Researcher: The target is a CVNH domain-containing protein from Rhodobacterales: MQRIAMVLFAALAGSAHADGFGFETPSGNIYCNGHLQGGAVVSCSIVVRNGPVARPKPASCAGTWGHSFTVSETGPARMECLGKPPRRVGYTDKAPYGVTGEFGRITCQSERTGFQCRNASGHGFFLSRRKQTLF

The starting binder is a nanobody: QVQLQESGGGLVQAGGSLRLSCAASGSISSAHSVDWDRQAPGKQRELVATISRSGPKIYADSVKGRFTISRDNAKNTVYLQMNSLKPEDTAVYYCNAAYRISPDELENYWGQGTQVTVSS

Structure prediction before any mutation:
Amino acid sequence: MQRIAMVLFAALAGSAHADGFGFETPSGNIYCNGHLQGGAVVSCSIVVRNGPVARPKPASCAGTWGHSFTVSETGPARMECLGKPPRRVGYTDKAPYGVTGEFGRITCQSERTGFQCRNASGHGFFLSRRKQTLF
Amino acid sequence: QVQLQESGGGLVQAGGSLRLSCAASGSISSAHSVDWDRQAPGKQRELVATISRSGPKIYADSVKGRFTISRDNAKNTVYLQMNSLKPEDTAVYYCNAAYRISPDELENYWGQGTQVTVSS
């Protein structure tokens, strides 16, 4: 499912189609989407970044690397290979600085210094323009 | 279209608990999100908690671990359970329900507010 389609998807059926969600940080530079059905998943993308990637680009990735991160309720977070660079989405839902979101057993925190998600296993990711980590 | 009525506010000693209710005249289950905001005298309104239609919850860091938002769709009501109350929690608490009217637009409905006063 395309990232732009997440906004259009909500417009098409209004069902949030199987409990989907999407939101962005106040500047719109980081946006996330996912679902809760069948176990929660949160995927986040950063548009503008100028720091090192959290993991080296694998040979299997012919596309864009260092921009998208996914975590489930348990197990390690992973980076995604994108066909093209992410663009700002313009979600109406925001994650204001100083809030914590609960997505099943995944907790995400929005701070001026960056955006972080952590699952029940203690795995997750941190994203900012200058720094990204998998843990 | 949708009318919201908050209740459950009052005077409570620090360390105490209150449960706020936000009753809706229309379907709360179809709302995109329902928020509790608060406004203390002389301060700007701030988000306290959100519950989304799809289930995710958001809390201001100042209340996380002490407050719990929940929804009862059969009663068309959203609750804010407030535990371990502090004088800093003193404010008028407002319920807000947002309904999606287009891909890019939400329509918001507000209640009248309920006063919470936490004495030391």
């Amino acid at each position: 499912m395309q990232r732009i389609a997440m906004v259009l998807f909500a417009a098409l059926a209004g069902s949030a189609h199987a409990d989907g969600f999407g939101f962005e940080t106040p500047s719109g530079n980081i946006y996330c989407n996912g679902h809760l059905q069948g176990g929660a998943v949160v995927s986040c993308s950063i548009v503008v970044r100028n720091g090192p990637v959290a993991r080296p680009k694998p040979a299997s990735c012919a596309g864009t690397w260092g921009h998208s991160f996914t975590v489930s309720e348990t197990g390690p977070a992973r980076m995604e290979c994108l066909g093209k660079p992410p663009r700002r989405v313009g979600y109406t839902d925001k994650a204001p600085y100083g809030v914590t979101g609960e997505f099943g057993r995944i907790t995400c925190q929005s701070e001026r210094t960056g955006f972080q998600c952590r699952n029940a296993s203690g795995h997750g990711f941190f994203l900012s323009r200058r720094k990204q980590t998998l843990f | 279209q949708v009318q919201l009525q908050e209740s459950g506010g009052g005077l409570v000693q620090a360390g105490g608990s209150l449960r706020l209710s936000c009753a809706a005249s229309g379907s709360i289950s179809s709302a995109h999100s329902v928020d509790w905001d608060r406004q203390a005298p002389g301060k700007q309104r701030e988000l306290v908690a959100t519950i989304s239609r799809s289930g995710p919850k958001i809390y201001a860091d100042s209340v996380k671990g002490r407050f719990t938002i929940s929804r009862d769709n059969a009663k068309n009501t959203v609750y804010l359970q407030m535990n371990s109350l502090k004088p800093e929690d003193t404010a008028v608490y407002y319920c807000n329900a947002a309904y999606r009217i287009s891909p890019d637009e939400l329509e918001n409905y507000w209640g009248q507010g309920t006063q919470v006063t936490v004495s030391s």

Where do they meet?

Modeller: Structures and outcomes here are computed rather than measured, with binding changes reflecting how a structure prediction model rates each variant's interface. Numbering is sequential along each chain, not by antibody convention.

In CDR2, binder Lys57 and Tyr59 form backbone hydrogen bonds with a target strand at Glu102 and Thr100, and framework Asp61 continues the pairing at target Gly98. Binder Pro56 rests against target Phe21, Leu36 and Phe103, while CDR1 and CDR3 reach a target loop at Thr92 and Asp93.

Researcher: Binder Arg53, in CDR2, has no steady target contact. What does Arg53→Ser do?

Modeller: It is predicted to be neutral. Serine finds no lasting partner either, suggesting this side chain contributes little. The parent sequence, meaning the best design so far, stays unchanged.

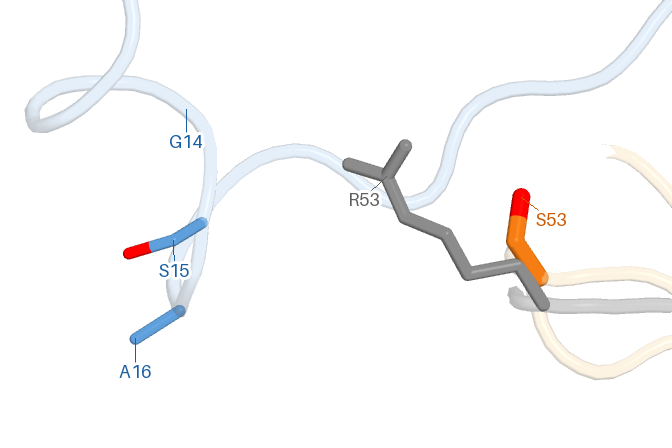
Arg53→Ser near target Gly14, Ser15 and Ala16, with the old side chain gray, the new one orange and target residues blue. Each close-up shows one of several predicted models, with close polar atoms joined by dashes; the text follows the consensus of the predictions, so the two can differ.

Researcher: His32 in CDR1 lies against target Asp93 and hydrogen-bonds to it, while binder Lys57 pairs with target Glu102. What about His32→Arg with Lys57→Arg?

Modeller: Computed binding goes down sharply, and the nanobody has no reliable placement. Arginine may not reproduce histidine's compact fit, but either mutation could be responsible.

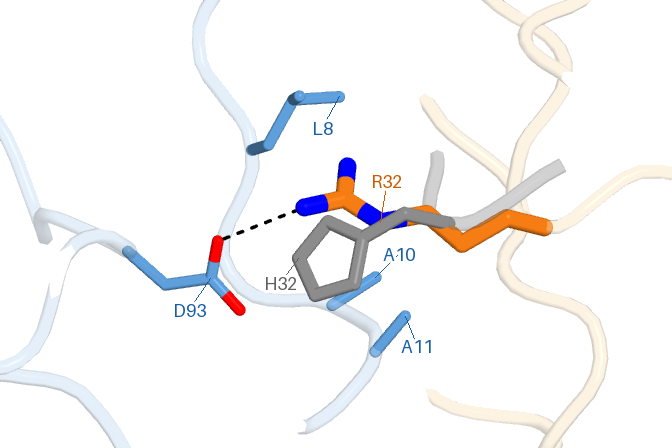
His32→Arg with target Leu8, Ala10, Ala11 and Asp93.

Researcher: In CDR3, Asp104 brushes target Val7 and Thr92, and Glu105 brushes that same threonine. How do Asp104→Glu and Glu105→Asp fare together?

Modeller: Computed binding is about the same, so neither is kept. Binder Glu104 grazes target Thr92, and binder Asp105 has no persistent contact. Both mutations preserve charge at the interface's edge, which probably explains the tolerance.

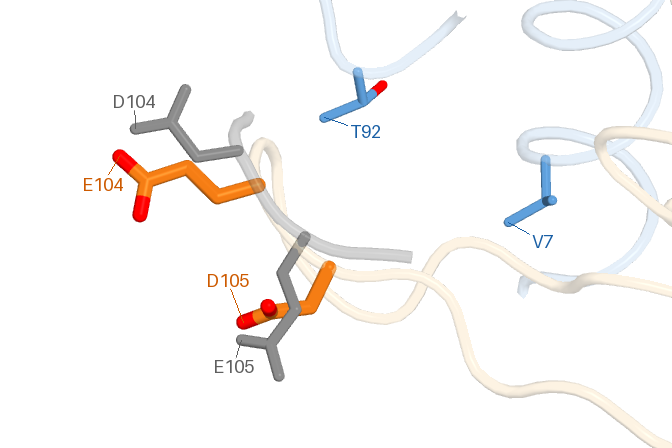
Asp104→Glu and Glu105→Asp with target Val7 and Thr92.

Researcher: Binder Tyr59 pairs with target Thr100 and leans on target Glu102, while CDR3's Arg100 hydrogen-bonds to target Thr92. What happens with Tyr59→Ala and Arg100→Ile?

Modeller: This design is a much poorer predicted binder, with no dependable pose. Alanine lacks the ring's packing surface and isoleucine's side chain cannot hydrogen-bond, so either loss might matter.

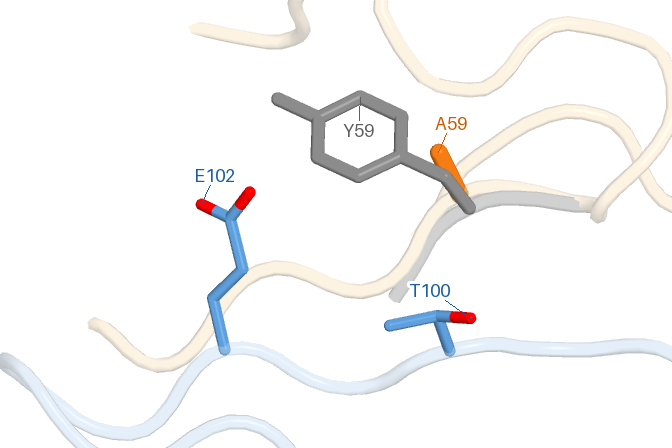
Tyr59→Ala overlaid on the parent pose, with target Thr100 and Glu102.

Researcher: Ser54 in CDR2 sits against target Asp19. And Ser54→Gly?

Modeller: That is predicted to be strongly deleterious, leaving the complex poorly defined. Glycine removes the side chain and frees the backbone, which may loosen the loop.

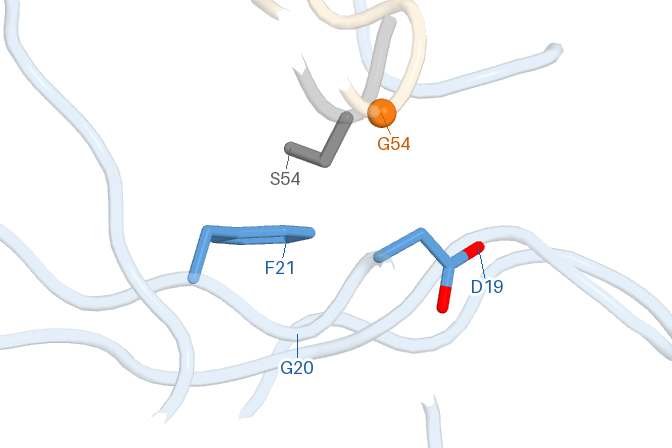
Ser54→Gly with target Asp19, Gly20 and Phe21.

Researcher: What about Ser54→Thr, at that contact with target Asp19, alongside Asp104→Arg, where the aspartate skims target Val7 and Thr92?

Modeller: Computed binding goes up, and both mutations enter the parent sequence. Binder Thr54 lightly touches target His17 through Phe21 and Leu36, while binder Arg104 grazes target Thr92. Threonine's branch may steady the loop, and arginine may suit the acidic surroundings, but their effects cannot be separated.

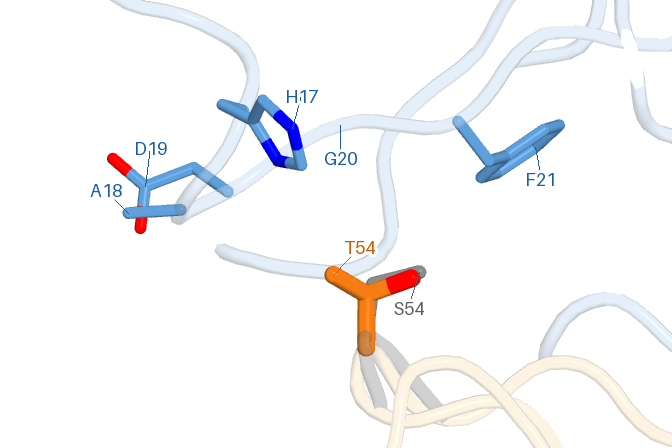
Ser54→Thr with target His17, Ala18, Asp19, Gly20 and Phe21.

Researcher: Gly55 in CDR2 only just reaches target Leu36. What does Gly55→Ser give?

Modeller: It gives a far poorer predicted binder than the new parent sequence. No convincing pose emerges. The turn may need a backbone shape that glycine adopts easily, or lack room for a side chain.

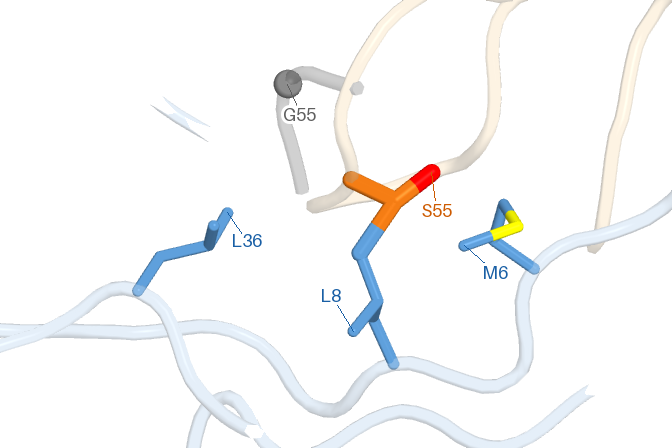
Gly55→Ser with target Met6, Leu8 and Leu36.

Researcher: How about Tyr59→Asp alone, where tyrosine meets target Thr100 and Glu102?

Modeller: Computed binding falls steeply, and the binder's position becomes uncertain. Aspartate could still make the backbone bond, so losing tyrosine's side chain is the likelier cause, perhaps compounded by repulsion from target Glu102.

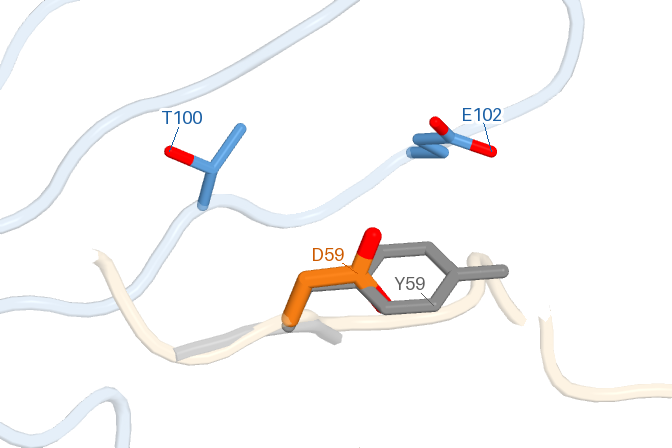
Tyr59→Asp overlaid on the parent pose, with target Thr100 and Glu102.

Researcher: And Gly55→Leu, at the glancing contact with target Leu36?

Modeller: It is predicted to be highly deleterious, with no trustworthy arrangement of the chains. A hydrophobic neighbour apparently cannot compensate for crowding or straining this turn.

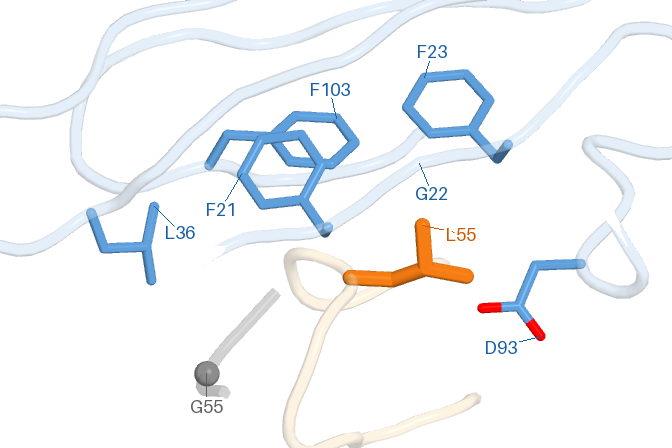
Gly55→Leu overlaid on the parent pose, with target Phe21, Phe23, Leu36, Asp93 and Phe103.

Researcher: What does Gly55→Glu do in that same spot beside target Leu36?

Modeller: Computed binding again drops a long way, without a settled pose. Small polar, hydrophobic and charged replacements all fare alike, which points to a need for glycine itself.

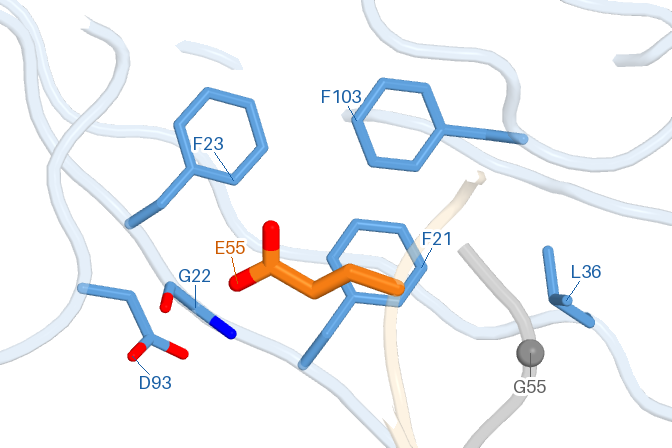
Gly55→Glu overlaid on the parent pose, with target Phe21, Phe23, Leu36, Asp93 and Phe103.

Researcher: Binder Lys57 bonds to target Glu102 through its backbone. What about Lys57→Leu?

Modeller: The design is a much poorer predicted binder and cannot be placed reliably. The backbone contact does not explain that, though lysine's charge may complement the acidic target surface.

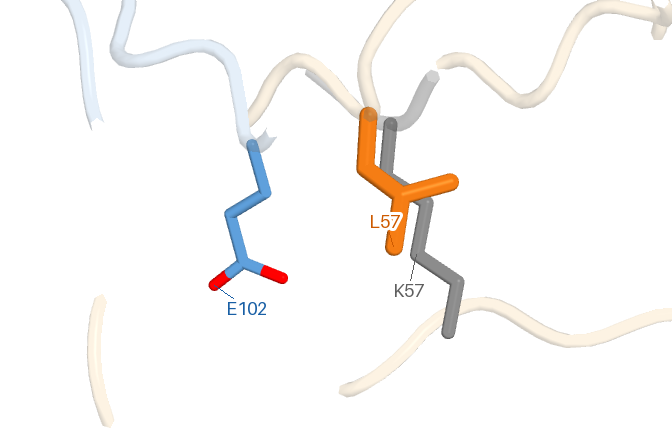
Lys57→Leu overlaid on the parent pose, with target Glu102.

Researcher: Suppose Lys57→Tyr comes with Tyr59→Phe, changing the residues paired with target Glu102 and Thr100?

Modeller: Together they are predicted to be strongly deleterious, and no clear pose remains. Losing lysine could be enough, so this does not establish whether binder Tyr59 needs its hydroxyl.

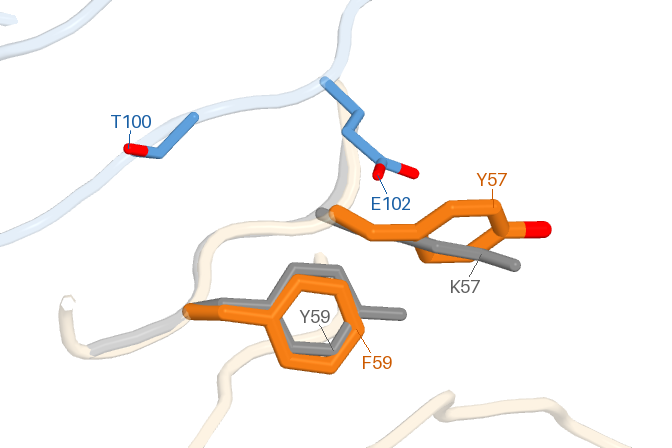
Lys57→Tyr and Tyr59→Phe overlaid on the parent pose, with target Thr100 and Glu102.

Researcher: Binder Thr54 makes light contact with target His17 through Phe21 and Leu36. How does Thr54→Arg fare?

Modeller: Computed binding goes down, so threonine stays. Arginine lies against target Asp19 and Gly20, yet meeting an acidic residue brings no net gain. A compact side chain probably fits this loop better.

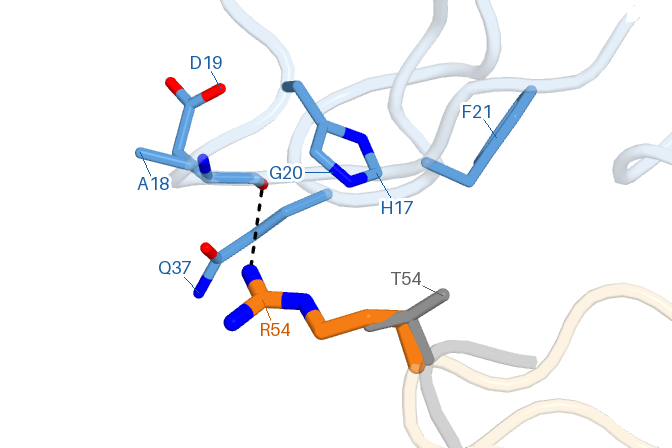
Thr54→Arg with target His17 through Phe21 and Gln37.

Researcher: What about Thr54→Tyr at those light contacts, plus Ile58→Tyr, where CDR2's isoleucine rests on target Val99?

Modeller: Computed binding goes down greatly, leaving no credible pose. Either ring might crowd the interface, but neither is isolated here.

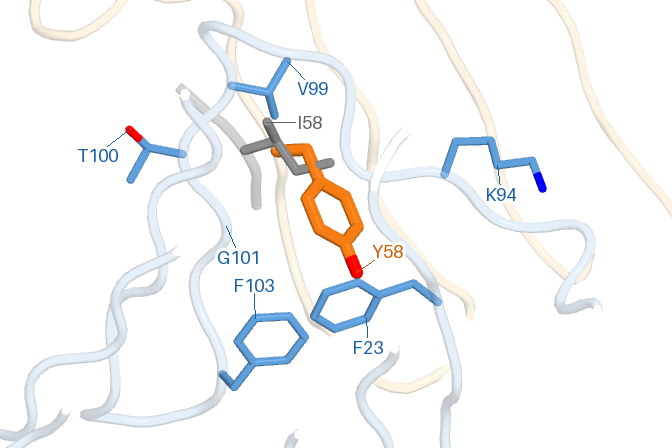
Ile58→Tyr with target Phe23, Lys94, Val99, Thr100, Gly101 and Phe103.

Researcher: Ser52 in CDR2 has no consistent target partner. What does Ser52→Phe do?

Modeller: It is predicted to be beneficial and joins the parent sequence. The ring settles against target Asp93 and the pose shifts. Phenylalanine probably fills space that serine cannot reach, although the shift may also contribute.

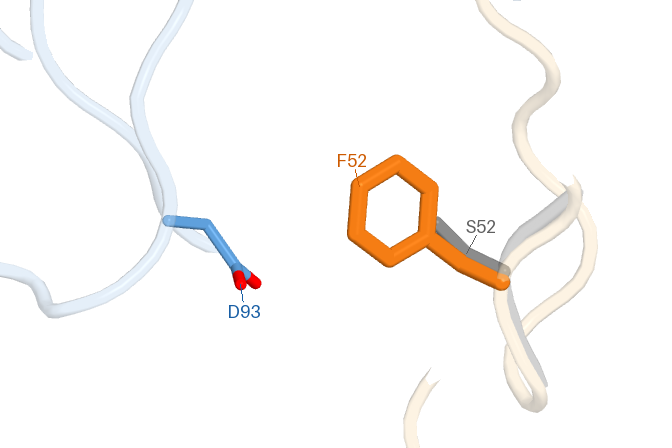
Ser52→Phe with target Asp93.

Researcher: Ser33 in CDR1 makes no stable contact with the target. And Ser33→Lys?

Modeller: That yields a better predicted binder, and the mutation is kept. Lysine only brushes target Asp93, so longer-range charge attraction is a more plausible reason than a firm salt bridge.

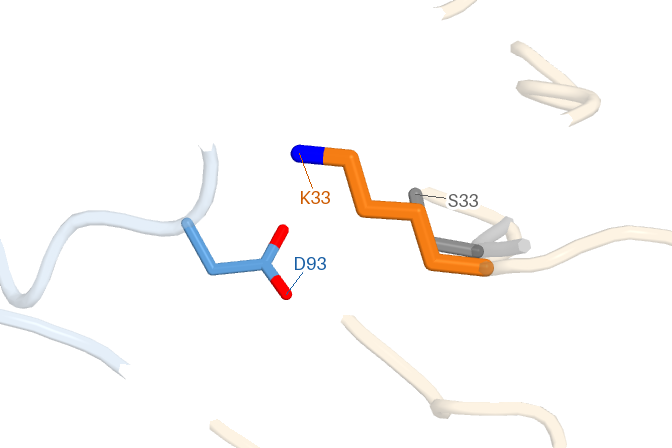
Ser33→Lys with target Asp93.

Researcher: Which design comes out best overall?

Modeller: The one carrying Ser33→Lys, Ser52→Phe, Ser54→Thr and Asp104→Arg. It is a far better predicted binder than the start, with a confidently modelled interface: QVQLQESGGGLVQAGGSLRLSCAASGSISSAHKVDWDRQAPGKQRELVATIFRTGPKIYADSVKGRFTISRDNAKNTVYLQMNSLKPEDTAVYYCNAAYRISPRELENYWGQGTQVTVSS

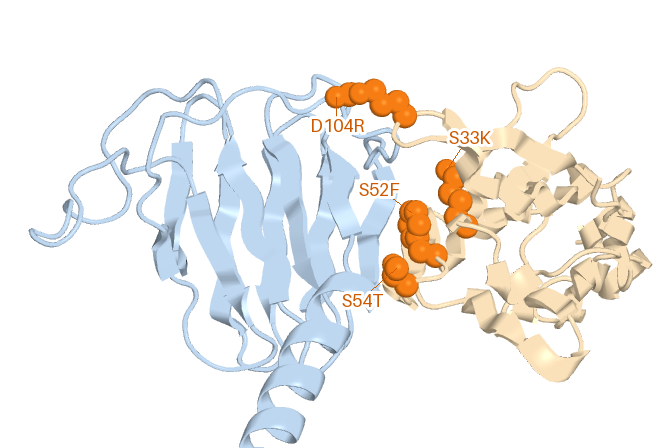
The whole final complex, with the target pale blue, the binder pale orange and side chains that differ from the start as orange spheres.

Researcher: What does this target want from a binder?

Modeller: The predictions favor backbone pairing from binder Lys57, Tyr59 and Asp61 to target Glu102, Thr100 and Gly98. Hydrophobic packing supports it, with binder Pro56 against target Phe21, Leu36 and Phe103, and binder Ile58 against target Val99. Binder Lys64 also rests on target Thr100, while binder His32 and Arg100 hydrogen-bond to target Asp93 and Thr92.

On the binder, they favor an aromatic ring at 52 and lysine at 33, both near target Asp93, along with a small hydroxyl-bearing residue at 54, glycine at 55, lysine at 57 and tyrosine at 59. Arginine at 104 is supported only in combination with threonine at 54. They disfavor glycine or a long side chain at 54, adding a side chain at 55, leucine at 57 and aspartate at 59. The room for predicted gains appears to lie around the paired strand, with its central residues left intact.